The starting design is a nanobody that sits against a class D beta-lactamase from Staphylococcus, using all three of its CDR loops to cover a helix and the neighbouring strands and loops. Every structure and every effect on binding described here comes from a prediction model, and none is measured.

Target sequence: VMYSMKKDKYYIYNEKESRKRYSPDSTYKIYLAMFGLDRHIISDKNSRMSWNHKHYPFDAWNKEQDLNTAMQNSVNWYFERISNQIPKNYTAAQLKQLNYGNENLGSYKSYWMEDSLKISNLEQVIVFKNMMEQNNHFSKKAKNQLSSSLLIKKNEKYELYGKTGTGIVNGKYNNGWFVGYVITNHDKYYFSTHLSDEKASGENAKLINEKILKEMGVLNGQ

Starting nanobody: EVQLVESGGGLVQPGGSLRLSCAASGRTSGIIVSGWFRQAPGKGRELVASILGDGGLTYYPDSVEGRFTISRDNAKRMVYLQMNSLRAEDTAVYYCAALVLLSGATPKTYWGQGTQVTVSS

A model of the two together, with the target as the first chain:
């Protein structure tokens, strides 16, 4: 799914599949970061969190984090610590206001990781675009910090922002996402690419999405 | 797996119009992006139009915007390029292209054989 800001129009590949809801996995970290900024759990001056010395299988997780490093390396403990400081009723209100998928928080424990919370590919684009572009209670400063944490690539032709998500069930890929936006000299595009087969990793979703942007000519700065 | 065949090229005078057609066959349901490229003698291949999915998001470089229009007929498995106000610099071989997702979510671009467009008085 792709949305053009200039044309104010959504463009869908595989219409029926784009409306089916799946776990957002690590793409929900976009919203945990925004909620953390909104509640002042993290701020522009201080987003650092100390590592609790629990050993994780990824070396990048086994140290102090800030919002940028945690988002770049998809550091689960950082966002779990944010979630643990957010009341369930606040999160429920935010998801309702955003129209975030099924809005189902279940037991309110890691609900975004192959659990109760589900969202469609189309909804990923609508919700993210509306959160970032509409006048709402999220501050411009919080939106700018969130965007900084999502930066993937910047050159003279474009700026690419996004977050991958990967769901693994029974040791196999089940759910792959790449959600984000690209700013060009002529437009801004919001996008989401979703995969649901046994090779459906977030990395594959990102590679496919970048190939689509390239073949559309978007990455040429237009 | 996907085969693309262009038609509609030819000789036209400056200011004239042509309509190129691209017939797709094979496993066309996997086509995500359709496009037209051109290659002038001694130059690289350049994008002149693209269309995303069934929603009709189109893209044109500045050199052809306002003169060229891409369209898609999914029922006929056809992609068209309407070229108006043709100029000598539009002279090239025009190629149809399709970006397809293969099994295992592998993207691949397929190309037609090309059709010659010549703009000359």
């Amino acid at each position: 799914v792709m949305y053009s800001m200039k044309k104010d129009k959504y463009y869908i590949y595989n219409e029926k599949e784009s409306r089916k809801r799946y776990s957002p996995d690590s793409t929900y970290k976009i919203y945990l970061a925004m909620f953390g900024l909104d509640r002042h759990i993290i701020s522009d001056k201080n987003s650092r969190m100390s590592w609790n010395h629990k050993h994780y299988p990824f070396d990048a997780w086994n140290k102090e984090q800030d919002l940028n490093t945690a988002m770049q390396n998809s550091v689960n403990w950082y966002f779990e610590r944010i979630s643990n400081q957010i009341p369930k009723n606040y999160t429920a209100a935010q998801l309702k206001q955003l129209n975030y998928g099924n809005e189902n928080l279940g037991s309110y424990k890691s609900y975004w990781m192959e659990d109760s919370l589900k969202i469609s590919n189309l909804e990923q684009v609508i919700v993210f675009k509306n959160m970032m572009e509409q006048n709402n209670h999220f501050s411009k400063k919080a939106k700018n910090q969130l965007s900084s944490s999502l930066l993937i690539k910047k050159n003279e032709k474009y700026e690419l922002y996004g977050k991958t998500g990967t769901g693994i069930v029974n040791g196999k890929y089940n759910n792959g996402w790449f959600v984000g936006y690209v700013i060009t000299n002529h437009d801004k595009y919001y996008f989401s690419t979703h995969l649901s087969d046994e090779k459906a990793s977030g990395e594959n979703a990102k590679l496919i999405n970048e190939k689509i942007l390239k073949e559309m000519g978007v990455l040429n700065g237009q | 797996e996907v085969q693309l065949v262009e038609s509609g090229g030819g000789l036209v005078q400056p200011g004239g119009s042509l309509r190129l057609s691209c017939a797709a066959s094979g496993r066309t349901s996997g086509i995500i992006v359709s496009g037209w490229f051109r290659q002038a003698p001694g130059k690289g291949r350049e994008l002149v139009a693209s269309i995303l999915g069934d929603g009709g998001l189109t893209y044109y470089p500045d050199s052809v915007e306002g003169r060229f229009t891409i369209s898609r007929d999914n029922a006929k498995r056809m992609v068209y390029l309407q070229m108006n106000s043709l100029r000598a610099e539009d002279t090239a071989v025009y190629y149809c292209a399709a970006l397809v997702l293969l099994s295992g979510a592998t993207p691949k671009t397929y190309w037609g054989q090309g059709t010659q467009v010549t703009v000359s008085s």

Numbering runs sequentially along each chain, not by an antibody scheme. The binder's CDR1 rests on the target's Ile212, Glu215 and Met216, CDR2 spans Met216 and the strand bearing Tyr11, and CDR3 covers helix residues from Ile208 to Glu215. Below, substituted residues belong to the binder and their contact partners to the target. Each design is made from the baseline, the best design so far, and compared with it.

## Design 1: position 105

Ala105 in CDR3 rests against the target's Leu195. What happens on changing Ala105 to Thr?

Result: Predicted binding is essentially unchanged, and the baseline stays. Thr105 finds no lasting partner, while the backbone of the binder's Gly104 gains a hydrogen bond to Asp197, which may offset the loss.

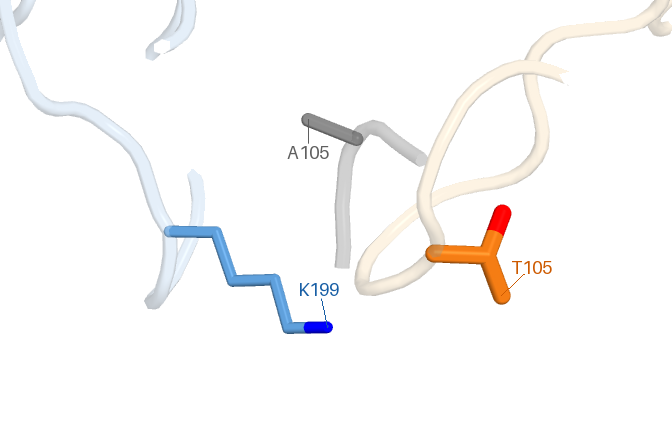
Ala105 to Thr near Lys199, with the old binder laid onto the new pose; the old side chain is gray, the new one orange and target residues blue. Each close-up shows one of several predicted models, with close polar atoms joined by dashes; the text follows the consensus of the predictions, so the two can differ.

## Design 2: position 55

Gly55 in CDR2 only grazes the target's Tyr11 and Ile12. How does Gly55 to Pro fare?

Result: This design is far superior by the score and becomes the baseline. Pro55 packs against Tyr11, and the binder's Asp54 now forms a hydrogen bond with Ile12, backbone to backbone. Proline restricts the backbone, so it probably holds the loop in a shape that fits the target's strand.

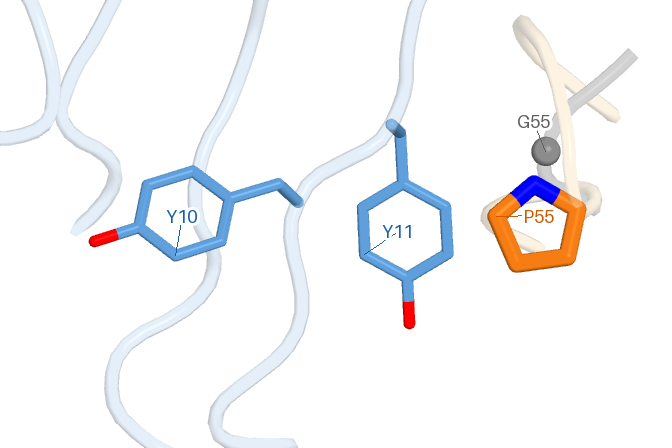
Gly55 to Pro, beside the target's Tyr10 and Tyr11.

## Design 3: positions 30 and 50

Gly30 in CDR1 brushes the target's Tyr13. Ser50 in CDR2 lies against Met216 and hydrogen-bonds to its backbone. What follows from Gly30 to Glu together with Ser50 to Leu?

Result: The pair is predicted to weaken binding greatly and is dropped. The model cannot place the binder with confidence, so there are no contacts to interpret. Leucine cannot supply serine's side-chain hydrogen bond, but either substitution could be responsible.

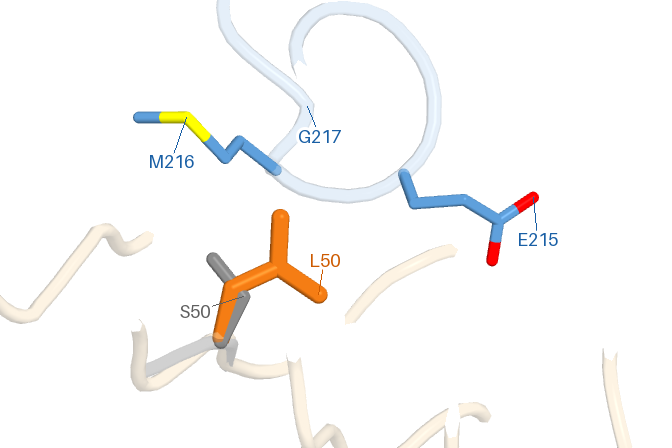
Ser50 to Leu near the target's Glu215, Met216 and Gly217, with the variant laid onto the earlier design's pose.

## Design 4: position 57

Leu57 in CDR2 nestles among the target's Met2, Lys7, Tyr11, Tyr189 and Met216. What does Leu57 to Phe do here?

Result: The design is predicted to bind worse, so leucine stays. Phe57 keeps those partners and adds Val218, while the binder's Ala105 leaves Leu195. The contacts do not clearly explain the decline, though a rigid ring may fit this hollow less comfortably.

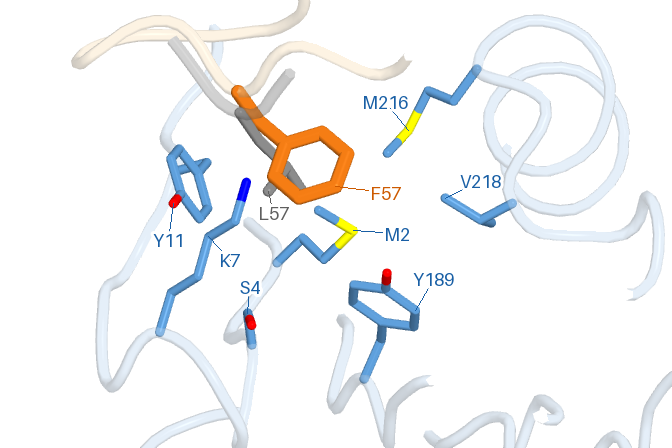
Leu57 to Phe among the target's Met2, Lys7, Tyr11, Tyr189, Met216 and Val218.

## Design 5: positions 55 and 107

Pro55 contacts the target's Tyr11, and Pro107 in CDR3 sits on Ile208 and Lys211. What comes of combining Pro55 to Tyr with Pro107 to Glu?

Result: Affinity is expected to fall sharply, and both prolines remain. Tyr55 reaches Ile12 and hydrogen-bonds to Glu15, while Glu107 keeps only Ile208. The backbone bond from the binder's Asp54 to Ile12 disappears, suggesting a displaced CDR2, although the two substitutions cannot be judged separately.

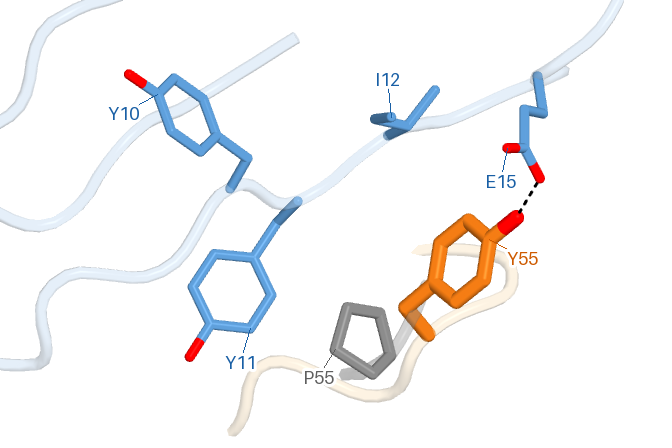
Pro55 to Tyr, with the target's Tyr10, Tyr11, Ile12 and Glu15.

## Design 6: positions 59 and 103

Tyr59 in CDR2 lies on the target's Gly217 and Val218, with hydrogen bonds to Gly217 and Gln222. Ser103 in CDR3 has no regular partner. How does the model respond to Tyr59 to Asn plus Ser103 to Arg?

Result: The design is more likely to bind, by the model, and both substitutions enter the baseline. Asn59 hydrogen-bonds to Tyr189 and the Met216 backbone, and the binder's framework residue Pro61 meets Gln222. Arg103 makes no stable contact. A short amide plausibly suits these polar groups, but neither substitution is tested alone.

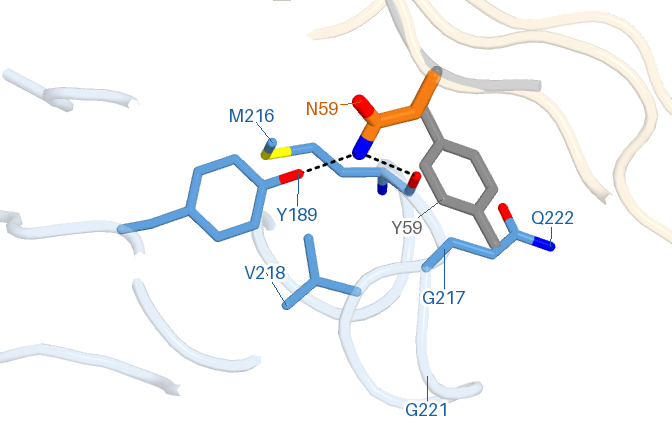
Tyr59 to Asn, with the target's Tyr189, Met216, Gly217, Val218 and Gln222.

## Design 7: position 55

Pro55 still rests on the target's Tyr11. What is the effect of Pro55 to Leu?

Result: Binding is predicted to be much weaker, and proline is retained. Leu55 only skims Tyr11 and Ile12, and hydrogen bonds are lost from the binder's Asp54 to Ile12 and from its Asn59 to Tyr189. A hydrophobic side chain apparently cannot replace the ring's hold on the backbone.

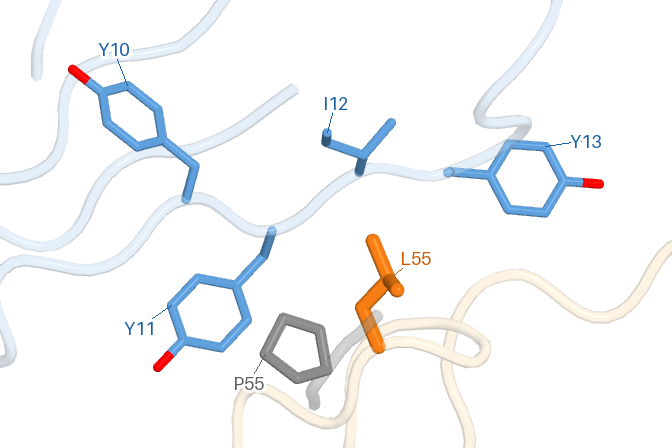
Pro55 to Leu, along the target's Tyr10 to Tyr13.

## Design 8: position 56

Gly56 in CDR2 has only slight contact with the target's Tyr11. Where does Gly56 to Met lead?

Result: This design is inferior by the score and is set aside. Met56 makes no closer contact, while the binder's Leu52 loses Met2 and its Leu57 loses Met216. The turn may depend on backbone angles that glycine adopts most easily.

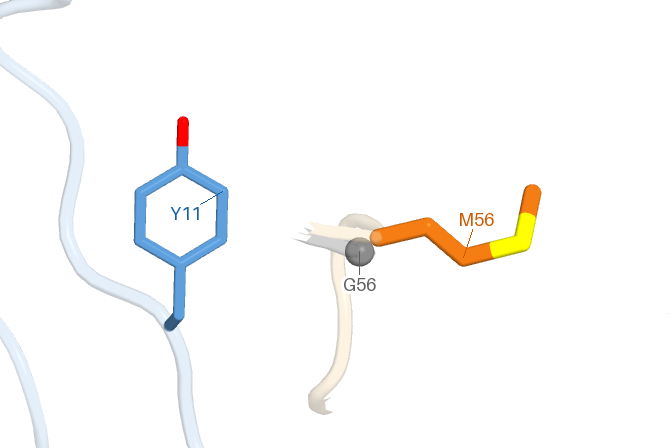
Gly56 to Met, near the target's Tyr11.

## Design 9: position 107

Pro107 lies against the target's helix at Ile208 and Lys211. How does Pro107 to Ala compare?

Result: The substitution is expected to enhance affinity greatly and joins the baseline. Ala107 keeps Ile208 and forms a backbone hydrogen bond to Lys211. Elsewhere in CDR3, Leu101 moves from the target's Ile208 to Tyr13, and Ala105 from Leu195 to Lys199 and Asn204. Removing the ring probably lets this loop settle into a better fit.

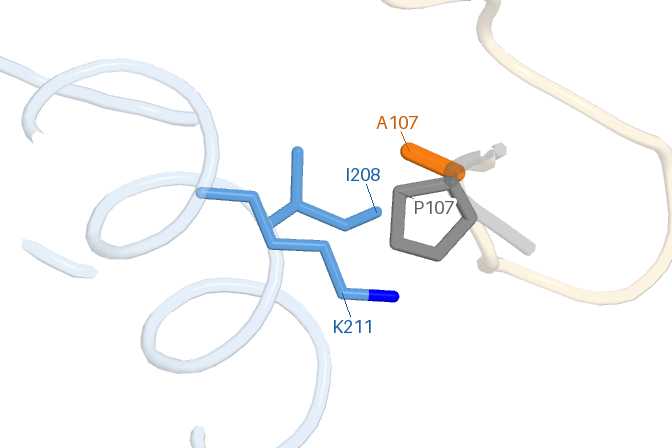
Pro107 to Ala, against the target's Ile208 and Lys211.

## Design 10: position 50

Ser50 touches the target's Met216 and hydrogen-bonds to its backbone. What does Ser50 to Ile bring?

Result: It is predicted to weaken binding, so serine stays. Ile50 still touches Met216 but cannot make the hydrogen bond, and the binder's Val33, Leu47 and Leu52 each lose contact with part of the target. A small polar group seems to suit this spot, consistent with the earlier design containing Leu50.

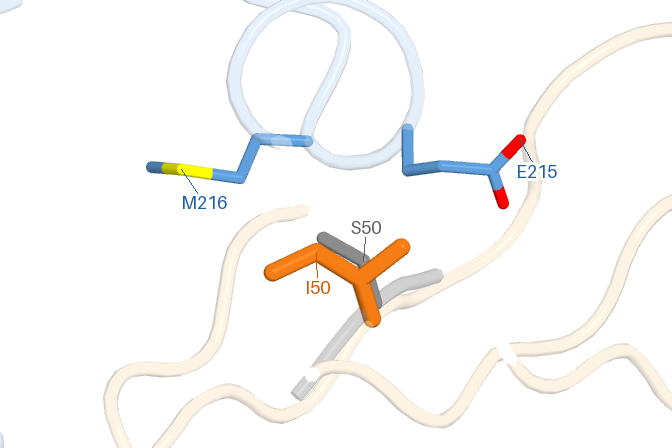
Ser50 to Ile, beside the target's Glu215 and Met216.

## Design 11: positions 52 and 56

Leu52 in CDR2 packs against the target's Met2 and Met216, while Gly56 grazes Tyr11. What happens with Leu52 to Pro and Gly56 to Asp?

Result: By the model, this design is much less likely to bind, and it is discarded. Pro52 meets Tyr11 instead of the methionines, Asp56 has no lasting partner, and the binder's Leu57 slips from Lys7 and Tyr189. Either substitution could have reshaped the loop.

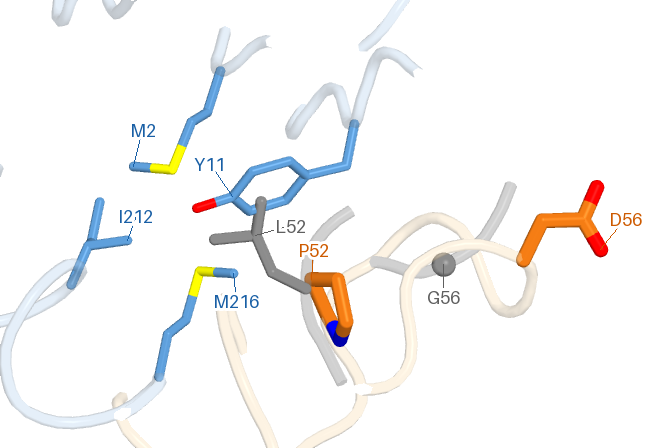
Leu52 to Pro and Gly56 to Asp, with the target's Met2, Tyr11, Ile212 and Met216.

## Design 12: position 107

Ala107 touches the target's Ile208 and bonds through its backbone to Lys211. What difference does Ala107 to Val make?

Result: The two designs are about level by the score, and alanine stays. Val107 packs against both residues without the hydrogen bond. That bond therefore seems dispensable, and being small and free of proline's ring may matter more.

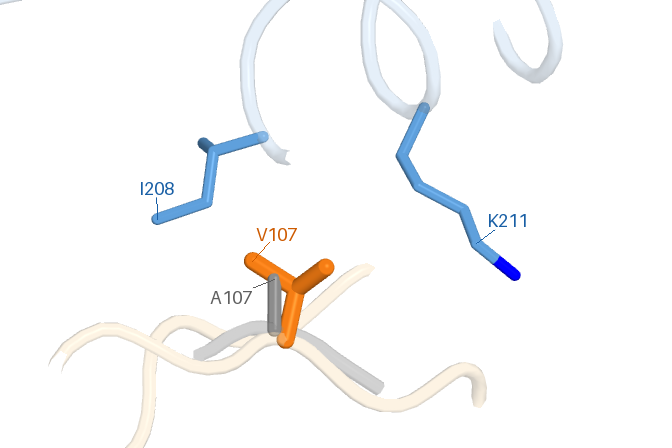
Ala107 to Val, against the target's Ile208 and Lys211.

## Design 13: positions 53 and 107

Gly53 in CDR2 brushes the target's Ile12 and Tyr13, and Ala107 sits at Ile208 and Lys211. How do Gly53 to Arg and Ala107 to Leu fare together?

Result: The design is predicted to bind far worse, leaving the baseline in place. Arg53 adds no firm contact, Leu107 rests on Ile208 and Lys211, and the binder's Ser29 loses its backbone bond to Tyr13. Crowding is plausible, but this pair cannot show which position causes it.

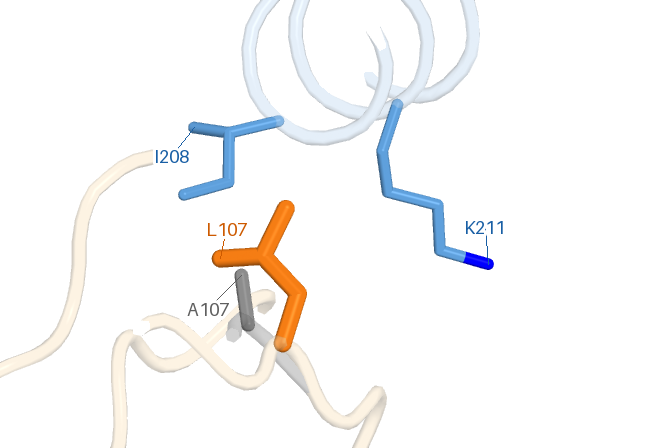
Ala107 to Leu, with the target's Ile208 and Lys211.

## Design 14: position 55

Pro55 continues to pack against the target's Tyr11. What does the model make of Pro55 to Val?

Result: The substitution is expected to reduce affinity and is not kept. Val55 holds no steady contact, and the binder's Asn59 loses its bond to Tyr189. Since valine is close to proline in size, the ring itself appears to matter.

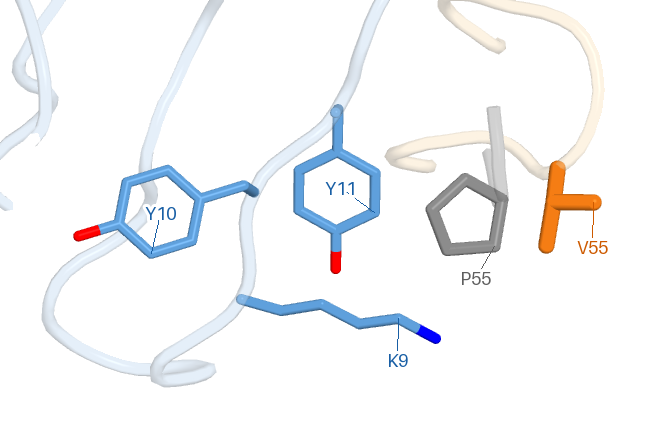
Pro55 to Val, near the target's Lys9, Tyr10 and Tyr11.

## Design 15: position 53

Gly53 makes only light contact with the target's Ile12 and Tyr13. What follows from Gly53 to Lys?

Result: This design is far inferior by the score, so glycine remains. Lys53 packs against Tyr13, but backbone bonds vanish from the binder's Ser29 to Tyr13 and from its Thr58 to Lys7. The Ser29 bond is also lost in the Arg53 design, suggesting that a long, positively charged side chain here pushes the loops out of place.

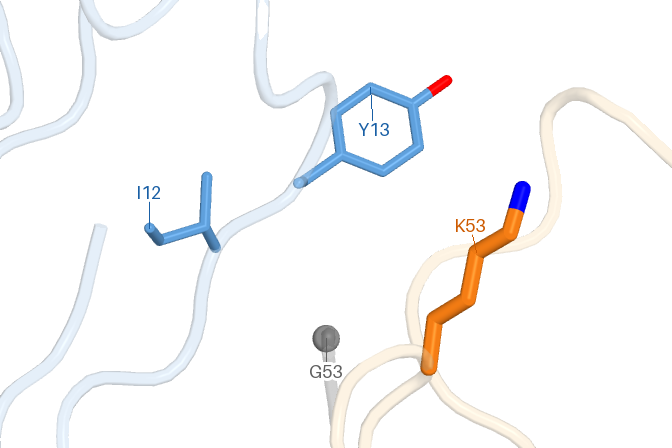
Gly53 to Lys, beside the target's Ile12 and Tyr13.

## Design 16: position 54

Asp54 in CDR2 pairs its backbone with that of the target's Ile12. What is the effect of Asp54 to Glu?

Result: Expected affinity hardly moves, and the baseline stands. Glu54 makes the same bond, probably because a backbone contact depends little on side-chain length.

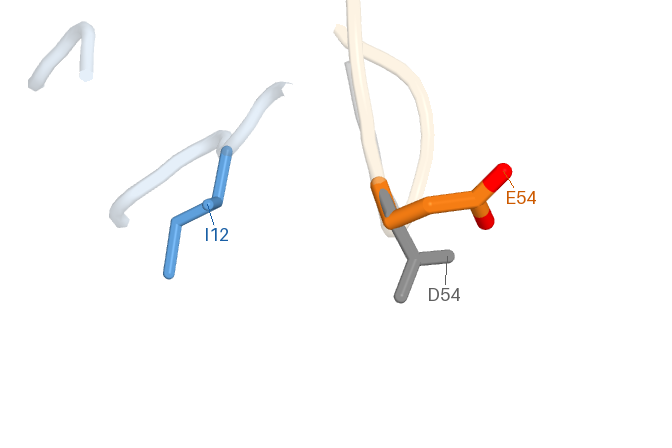
Asp54 to Glu, beside the target's Ile12.

## Design 17: position 29

Ser29 in CDR1 hydrogen-bonds through its backbone to the target's Tyr13. How does Ser29 to Glu turn out?

Result: The design is about as likely to bind, by the model, and serine is kept. Glu29 preserves the backbone bond, and its side chain appears to contribute little.

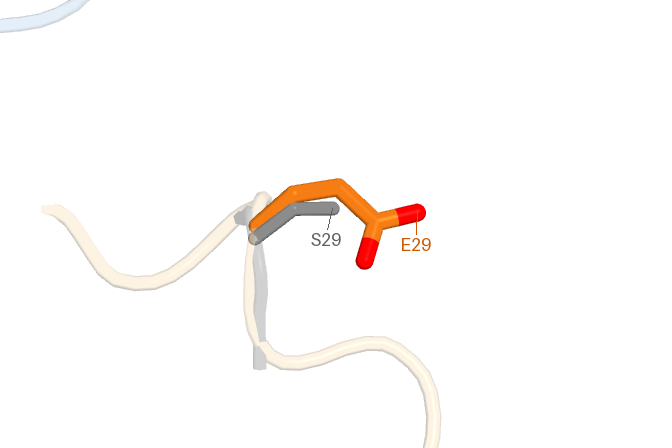
Ser29 to Glu, with no target residue close enough to be drawn.

## What the target wants

The best design is design 9, which carries Gly55 to Pro, Tyr59 to Asn, Ser103 to Arg and Pro107 to Ala. It is predicted to bind far better than the start, and the model is confident in its interface.

Final nanobody: EVQLVESGGGLVQPGGSLRLSCAASGRTSGIIVSGWFRQAPGKGRELVASILGDPGLTNYPDSVEGRFTISRDNAKRMVYLQMNSLRAEDTAVYYCAALVLLRGATAKTYWGQGTQVTVSS

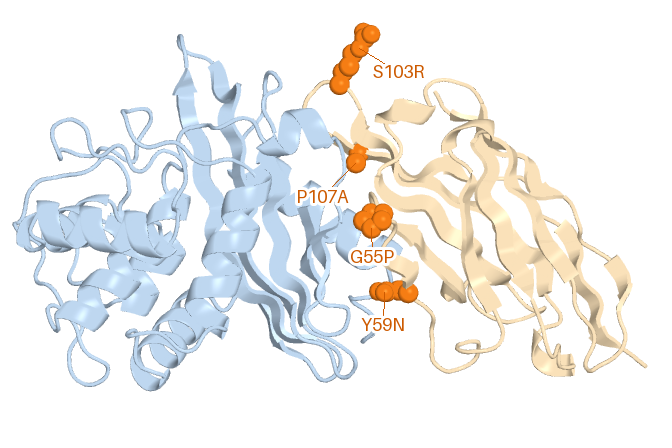
The whole final complex, with the target pale blue, the binder pale orange and side chains that differ from the start as orange spheres.

The predictions favor a CDR2 shaped to follow the target's Tyr11 and Ile12, with proline at binder position 55 and glycine at 53 and 56. Around the target's Met216, they favor leucines at 52 and 57, with short hydrogen-bonding side chains reaching its backbone: Ser50 and probably Asn59, whose gain cannot be separated from that of Arg103.

Along the target's helix, the binder's Ile32, Val33 and Leu99 cover Ile212 and Thr109 bonds to Glu215, though none of these is varied. Position 107 does best with alanine or valine, while 29, 54 and 105 tolerate the substitutions tried.

The predictions argue against proline at 107, an aromatic ring at 57, a bulky hydrophobic residue at 50 and long side chains at 53 or 56. On this surface, added contact tends not to help when it disturbs loop shape or existing hydrogen bonds.